# A nanobody against a fibrinogen C-terminal domain

The surface this nanobody covers is a patch of strands and loops on a fibrinogen C-terminal domain-containing protein from Pteriomorphia. Acidic and basic side chains mingle there with polar groups and a few hydrophobic ones.

Target sequence: MENNLHTKFKKENENVTKFLVENFTETLENKLTCFSHSTLISGVDCADILKRCPNTRGKDGVYNIMNVIHKKKAVYCDMTTGNGGWTVIQRRVNGSVDFYRNWTEYKNGFGFADHEYWIGNDMLHSLTALNSQELRVDMERFNGEQAYAVYSSFSVGDEASKYSLQVDGYSGTAE

Starting nanobody: DVQLQASGGGSVQAGGSLRLSCVASQNISSFLSTGWYRQVPGSQRERVALIINRSLSYAGSVEGRFTISRDNAKNSIYLQMNNLKPEDSAVYYCRARRFTNYWGQGTQVTVSS

This is the structural model for those sequences.
Amino acid sequence: MENNLHTKFKKENENVTKFLVENFTETLENKLTCFSHSTLISGVDCADILKRCPNTRGKDGVYNIMNVIHKKKAVYCDMTTGNGGWTVIQRRVNGSVDFYRNWTEYKNGFGFADHEYWIGNDMLHSLTALNSQELRVDMERFNGEQAYAVYSSFSVGDEASKYSLQVDGYSGTAE
Amino acid sequence: DVQLQASGGGSVQAGGSLRLSCVASQNISSFLSTGWYRQVPGSQRERVALIINRSLSYAGSVEGRFTISRDNAKNSIYLQMNNLKPEDSAVYYCRARRFTNYWGQGTQVTVSS
Repeated sequence: MENNLHTKFKKENENVTKFLVENFTETLENKLTCFSHSTLISGVDCADILKRCPNTRGKDGVYNIMNVIHKKKAVYCDMTTGNGGWTVIQRRVNGSVDFYRNWTEYKNGFGFADHEYWIGNDMLHSLTALNSQELRVDMERFNGEQAYAVYSSFSVGDEASKYSLQVDGYSGTAE
Repeated sequence: DVQLQASGGGSVQAGGSLRLSCVASQNISSFLSTGWYRQVPGSQRERVALIINRSLSYAGSVEGRFTISRDNAKNSIYLQMNNLKPEDSAVYYCRARRFTNYWGQGTQVTVSS
């Protein structure tokens, strides 16, 4: 009788311990993935990073995203504009990066994520292939007026299609 | 996060000069535009001078009197204000924009006649 009671109690205790360890480990792993908003945080795009790590809201900067083949790429995330989570695909700031480039350079991307850059046509196709995305263009006129354009549907074809562009659903204040 | 610290304001007689400085916590070459706005109580902030990409933009009321410049090595933006007029009296704000605006705390400029 005592052995049956000890066995039952030990078995039930082991199940509770296993449950607590598994849940604690999963919670700890989730918190560790958001430990820093910089090099340790990653996702499939900036929207995914913001969803996984809400404390990145308002913390614009360089983050790592992972494409379909698990290759990391540094990109600039706008975590502030609108609902946040914008993956910057192109930035022109002061003309420091030459944008007169060949096919291979436009395919792979060039420039620097914290300055001027092009994300790369392969990455852009990867980001837009499964789900259509919004495209936002932010600009400032010479007189200091701010303007933007939003396209509700945006995708880029693969290299075989010559990275064919699809855009639709314009709104905004640009002309 | 971006922090902008403006300084160099003060009181000066009409016809005088002041130089404003703004120090940024991040590389100023990473912003689409940087520069200065000013505000009189009860009014909206108005553009004074901007560096947009590589172009300079001035409000008509200050053109020829004010000069904007920057020093990328010091992460600083400057406004040289010459031939100051009483209507130049305002709080001057440093602004940097990547996608949204970042504002400094402002520095008071008072020009007495």

All structures and binding effects here are computed in silico, and none is measured. Residues are numbered sequentially along each chain, without an antibody numbering scheme. Mutations are always in the nanobody, and each mutant is compared with the baseline, the best design so far. That is initially the starting sequence, which cannot be placed on the target with confidence.

## Across the three CDRs

The first mutant combines N53S in CDR2 with R97N in CDR3, and is expected to be a weaker binder. One side chain shortens and the other loses its positive charge. With no reliable pose before or after, contacts cannot explain the difference, and the baseline stays.

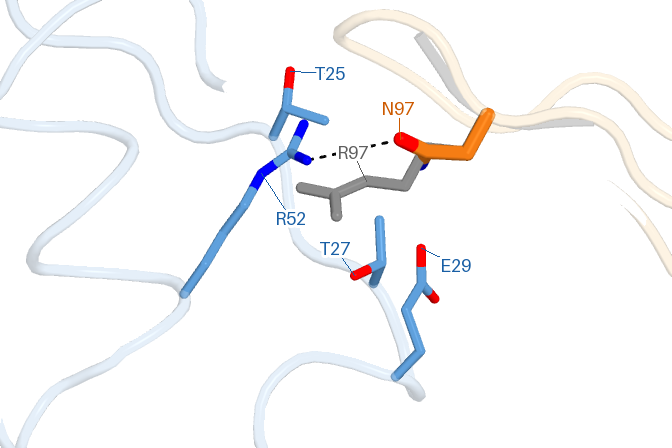
R97N near target T25, T27, E29 and R52, with the old binder laid onto the new pose; close-ups show old side chains in gray, new ones in orange and target residues in blue. In every panel, a dashed line is a polar contact in that particular model; a bond that most other predictions lack is treated as absent in the text.

With L32A in CDR1, the modelled interaction gets stronger. The nanobody now settles into a recognizable pose, where A32 just grazes target R91, R92 and V93. Alanine offers little contact of its own, so the benefit may come from removing a leucine that crowded this loop. A32 joins the baseline.

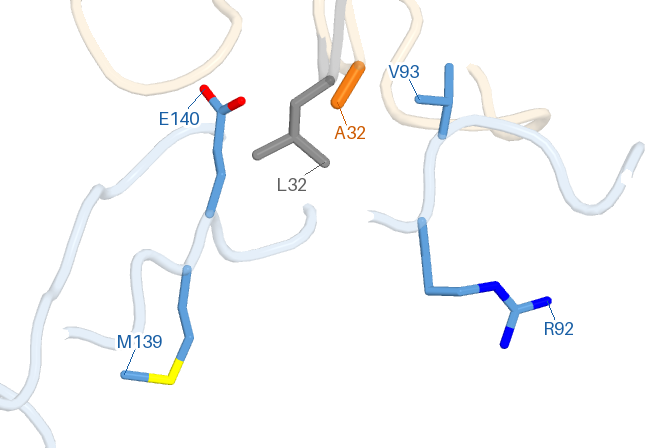
L32A with target R92, V93, M139 and E140.

L50Y, in CDR2, brings a large predicted loss. Leucine sat at the edge of target E140 and G144, while the tyrosine mutant has no dependable pose. A rigid ring may be too bulky for this spot, and L50 stays.

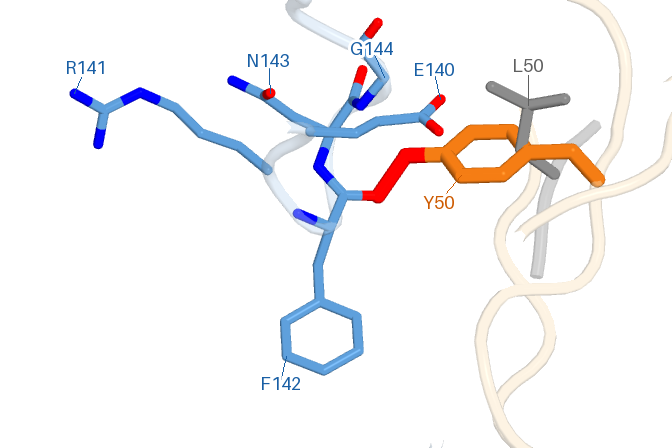
L50Y beside target E140 through G144.

Pairing S33V in CDR1 with R97F in CDR3 is predicted to weaken binding greatly. S33 hydrogen-bonded to target E140. R97 formed a salt bridge with that glutamate, hydrogen-bonded to the backbone of target M139 and lay against target Q146. Neither hydrophobic replacement can supply those bonds, and the pose becomes uncertain. Both are dropped, though their shares of the loss are unknown.

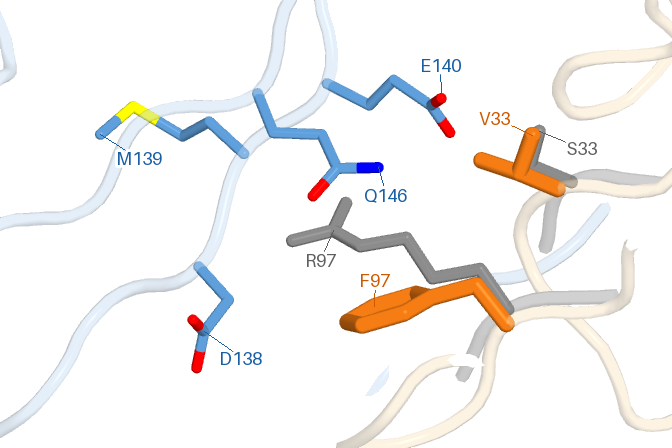
R97F and S33V laid onto the earlier pose, with target D138, M139, E140 and Q146.

For N27Q in CDR1 plus L50F in CDR2, predicted binding is sharply reduced. N27 had no consistent partner, L50 only skimmed target E140 and G144, and the mutant cannot be placed reliably. This echoes L50Y, although N27Q could also contribute. The baseline is unchanged.

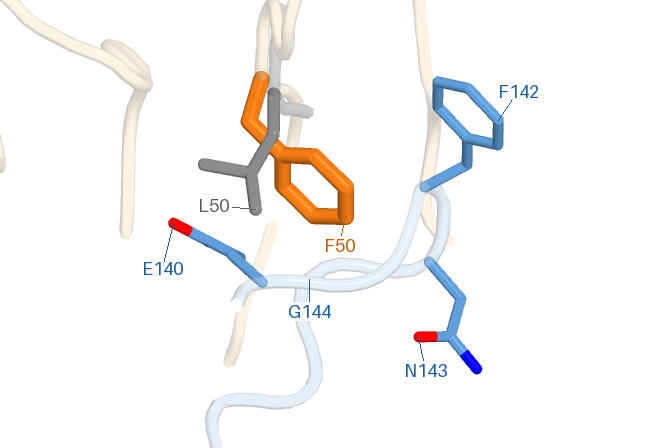
L50F with target E140, F142, N143 and G144.

## CDR1 and CDR2 at the target's loops

S29Y in CDR1 together with N53F in CDR2 gives a large predicted gain. S29 only brushed target V93 and H115, whereas Y29 rests against H115 and hydrogen-bonds to it through both side chain and backbone. N53 hardly reached target V93, but F53 lies along the whole stretch from R92 to G95.

Nearby, nanobody A32 closes onto target V93 and nanobody R54 lets go of target N94. In CDR3, R98 trades an unfavorable approach to target R91 for a salt bridge with target D60. The rings plausibly fill space the small residues left empty, but the credit belongs to the pair. Both are carried forward.

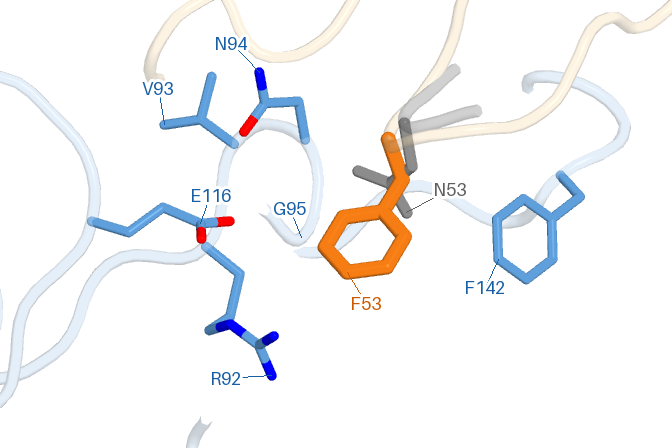
N53F with target R92 through G95, E116 and F142.

Next come Y29L in CDR1 and I52F in CDR2, and the modelled interaction gets much weaker. Leucine cannot make tyrosine's side-chain hydrogen bond to target H115, and phenylalanine may overfill the place where I52 nestled against target E140 and F142. Either could explain why no clear pose remains. Neither is kept.

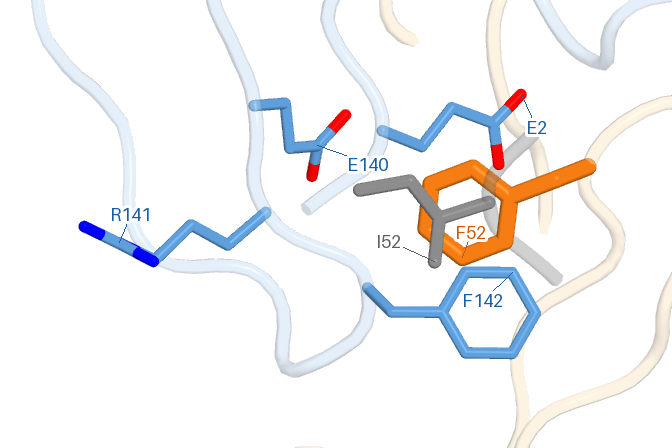
I52F with target E2, E140, R141 and F142.

The CDR2 double mutant F53N and S57A is expected to be a far weaker binder. It removes both the ring covering target R92 through G95 and the hydroxyl of S57, which touched target F142 and hydrogen-bonded to its backbone. The pose is no longer trustworthy, perhaps because CDR2 loses two footholds at once. The baseline holds.

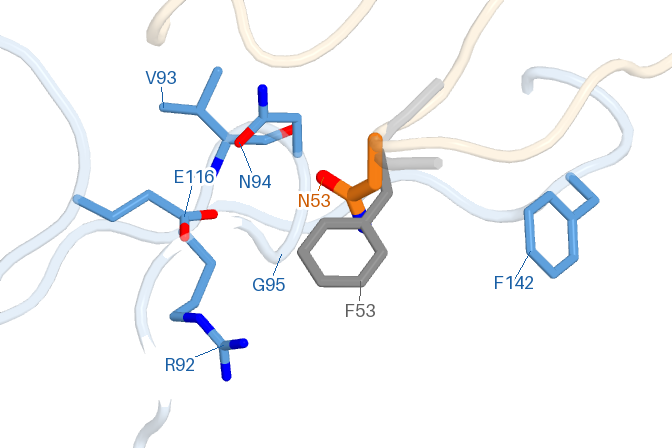
F53N alongside target R92 through G95, E116 and F142.

Combining S55L in CDR2 with F99W in CDR3 produces a steep predicted loss. S55 sat against target F142, and F99 fitted among target Y76, D78, V88 and R91. Both replacements are larger and may not fit, but without a convincing pose neither can be singled out. Both are discarded.

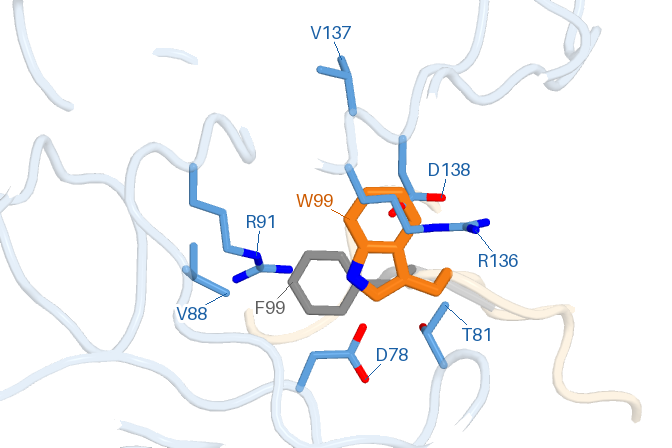
F99W laid onto the earlier pose, with target D78, T81, V88, R91, R136, V137 and D138.

With the neighboring CDR1 mutations S30Q and F31M, predicted binding is improved. S30 made only a backbone hydrogen bond to target R91. Q30 keeps it, and its longer reach adds contact and a hydrogen bond with target Y76, plus a hydrogen bond to the backbone of target D114. F31 grazed target R91 and V93, and M31 grazes only V93.

CDR3 adjusts too: R98 swaps packing against target R91 for a backbone hydrogen bond, F99 reaches target D60, and R97 packs less against target E140. The pair enters the baseline.

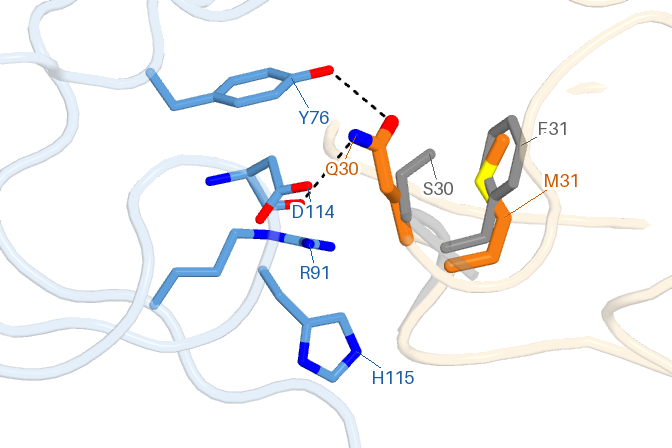
S30Q and F31M with target Y76, R91, D114 and H115.

## CDR2 between target R92 and G144

F53R is predicted to weaken binding. Where phenylalanine covered target R92 through G95, arginine packs only against V93 and brings its positive charge close to R92. Nanobody F99 also loses touch with target D60. Reduced coverage and charge repulsion are both likely causes, and F53 is retained.

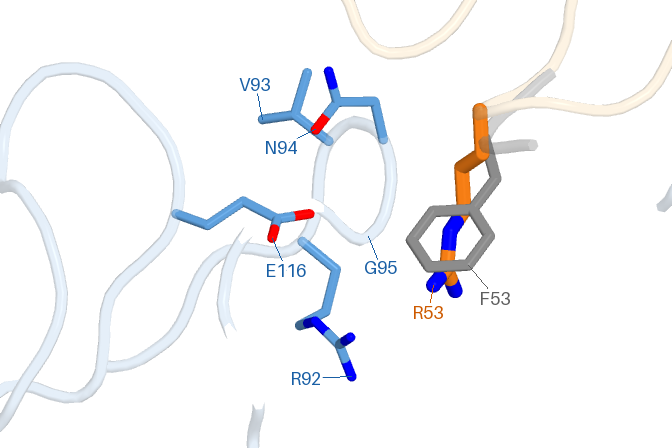
F53R with target R92 through G95 and E116.

When L50F is paired with S55T, the modelled interaction gets much weaker. F50 presses against target N143 and G144, which leucine only skimmed, and T55 meets target F142 as serine did. Framework R47 also reaches target G144.

Across the interface, however, nanobody Q30 loses target Y76, and nanobody R98 loses its backbone bond to target R91 while their like charges draw close. Added bulk may shift the whole nanobody, so extra local contact can carry a distant cost. Neither mutation is kept.

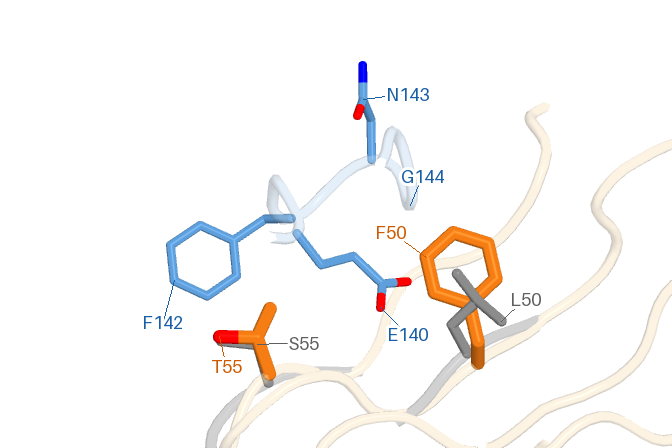
L50F and S55T with target E140, F142, N143 and G144.

I52A with F53N leads to a large predicted loss. A52 still touches target F142 but no longer reaches E140. N53 contacts target N94 and hydrogen-bonds to the backbone of G95, yet leaves R92 and V93 uncovered.

Nanobody R54 and R97 regain packing against target N94 and E140, respectively. But A32 slips off target V93, and S57 and R97 lose their bonds to the backbones of target F142 and M139. The smaller pair seems to give too little support, and the baseline stays.

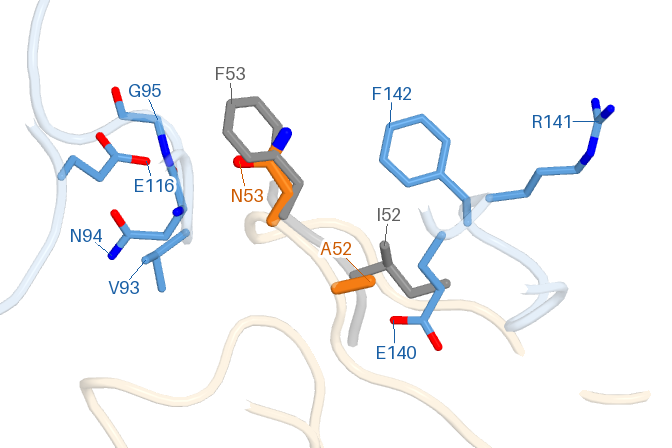
F53N and I52A with target V93, N94, G95, E116 and E140 through F142.

## CDR1 beside target V93, D114 and H115

For M31F, which restores the starting residue, predicted binding is reduced. Both side chains merely brush target V93, but nanobody Q30 loses its packing against target Y76 and its bond to the D114 backbone. Nanobody R98 also loses its backbone bond to target R91. Flexible methionine appears to help indirectly, by letting other residues settle into place, and it stays.

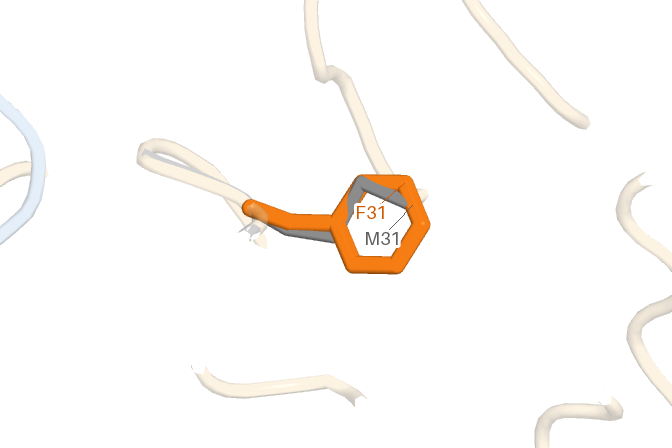
M31F, with no target residue close enough to be drawn.

Y29F is expected to make a much weaker binder. In the current baseline, Y29 lies against target D114 and H115, with a side-chain hydrogen bond to D114 and a backbone one to H115. The mutation removes only the hydroxyl, yet the pose becomes unreliable. A ring alone is apparently not enough, so tyrosine remains.

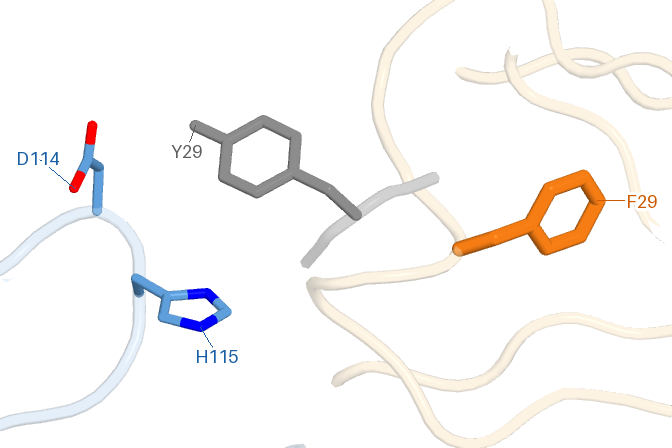
Y29F with target D114 and H115.

## CDR3 at target E140, and the edge of CDR2

R95P, in CDR3, is predicted to weaken binding severely. R95 formed a salt bridge with target E140, and the mutant has no well-defined pose. Proline removes the charge and also constrains the backbone, and either could be responsible. R95 is kept.

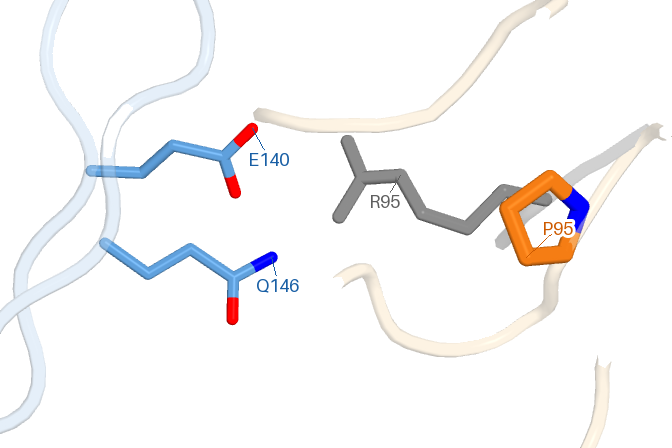
R95P laid onto the earlier pose, with target E140 and Q146.

With L56E in CDR2, predicted binding is essentially unchanged. Neither leucine nor glutamate makes lasting contact with the target, which probably explains why the new charge matters so little. The baseline keeps L56.

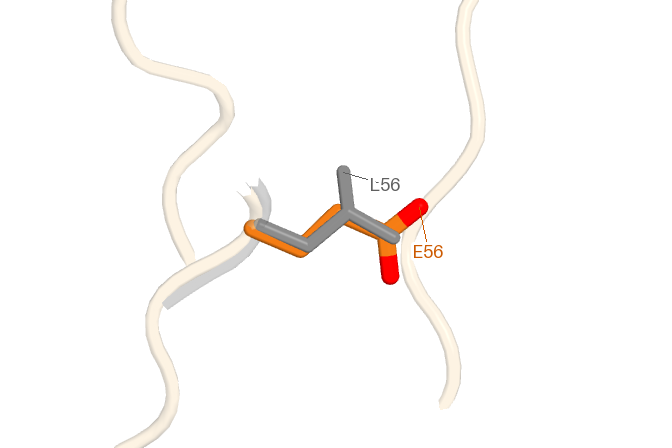
L56E, with no target residue near enough to be drawn.

## What this surface asks of a binder

The best design carries S29Y, S30Q, F31M, L32A and N53F. It is expected to be a far stronger binder than the start, though its modelled interface is only moderately confident.

Best design: DVQLQASGGGSVQAGGSLRLSCVASQNIYQMASTGWYRQVPGSQRERVALIIFRSLSYAGSVEGRFTISRDNAKNSIYLQMNNLKPEDSAVYYCRARRFTNYWGQGTQVTVSS

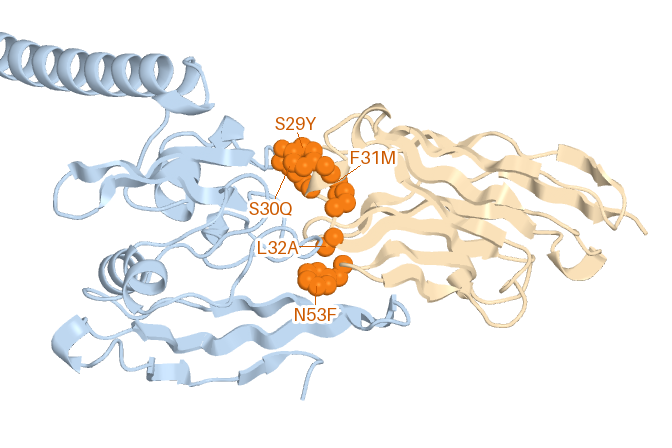
The whole final complex, with the target pale blue, the binder pale orange and side chains that differ from the start as orange spheres.

In CDR1, the predictions favor tyrosine at 29, hydroxyl included, against target D114 and H115. They also favor glutamine at 30 reaching target Y76, flexible methionine at 31 and small alanine at 32 beside target V93.

In CDR2, they favor phenylalanine at 53 across target R92 through G95. Nanobody I52, S55 and S57 gather around target F142 and look worth preserving, although they were changed only in double mutants. Position 56 tolerates glutamate.

The target's acidic groups are met by arginines and a hydroxyl. Nanobody R95, R97 and S33 converge on target E140, R97 also pairs with target D138, and R98 pairs with target D60. Nanobody F99 fills the space among target Y76, D78, V88 and R91.

The predictions argue against aromatic rings at 31 or 50, arginine at 53 next to target R92, proline at 95, and stripping away the polar partners of target E140. With less certainty, they also discourage extra bulk at 52, 55 and 99.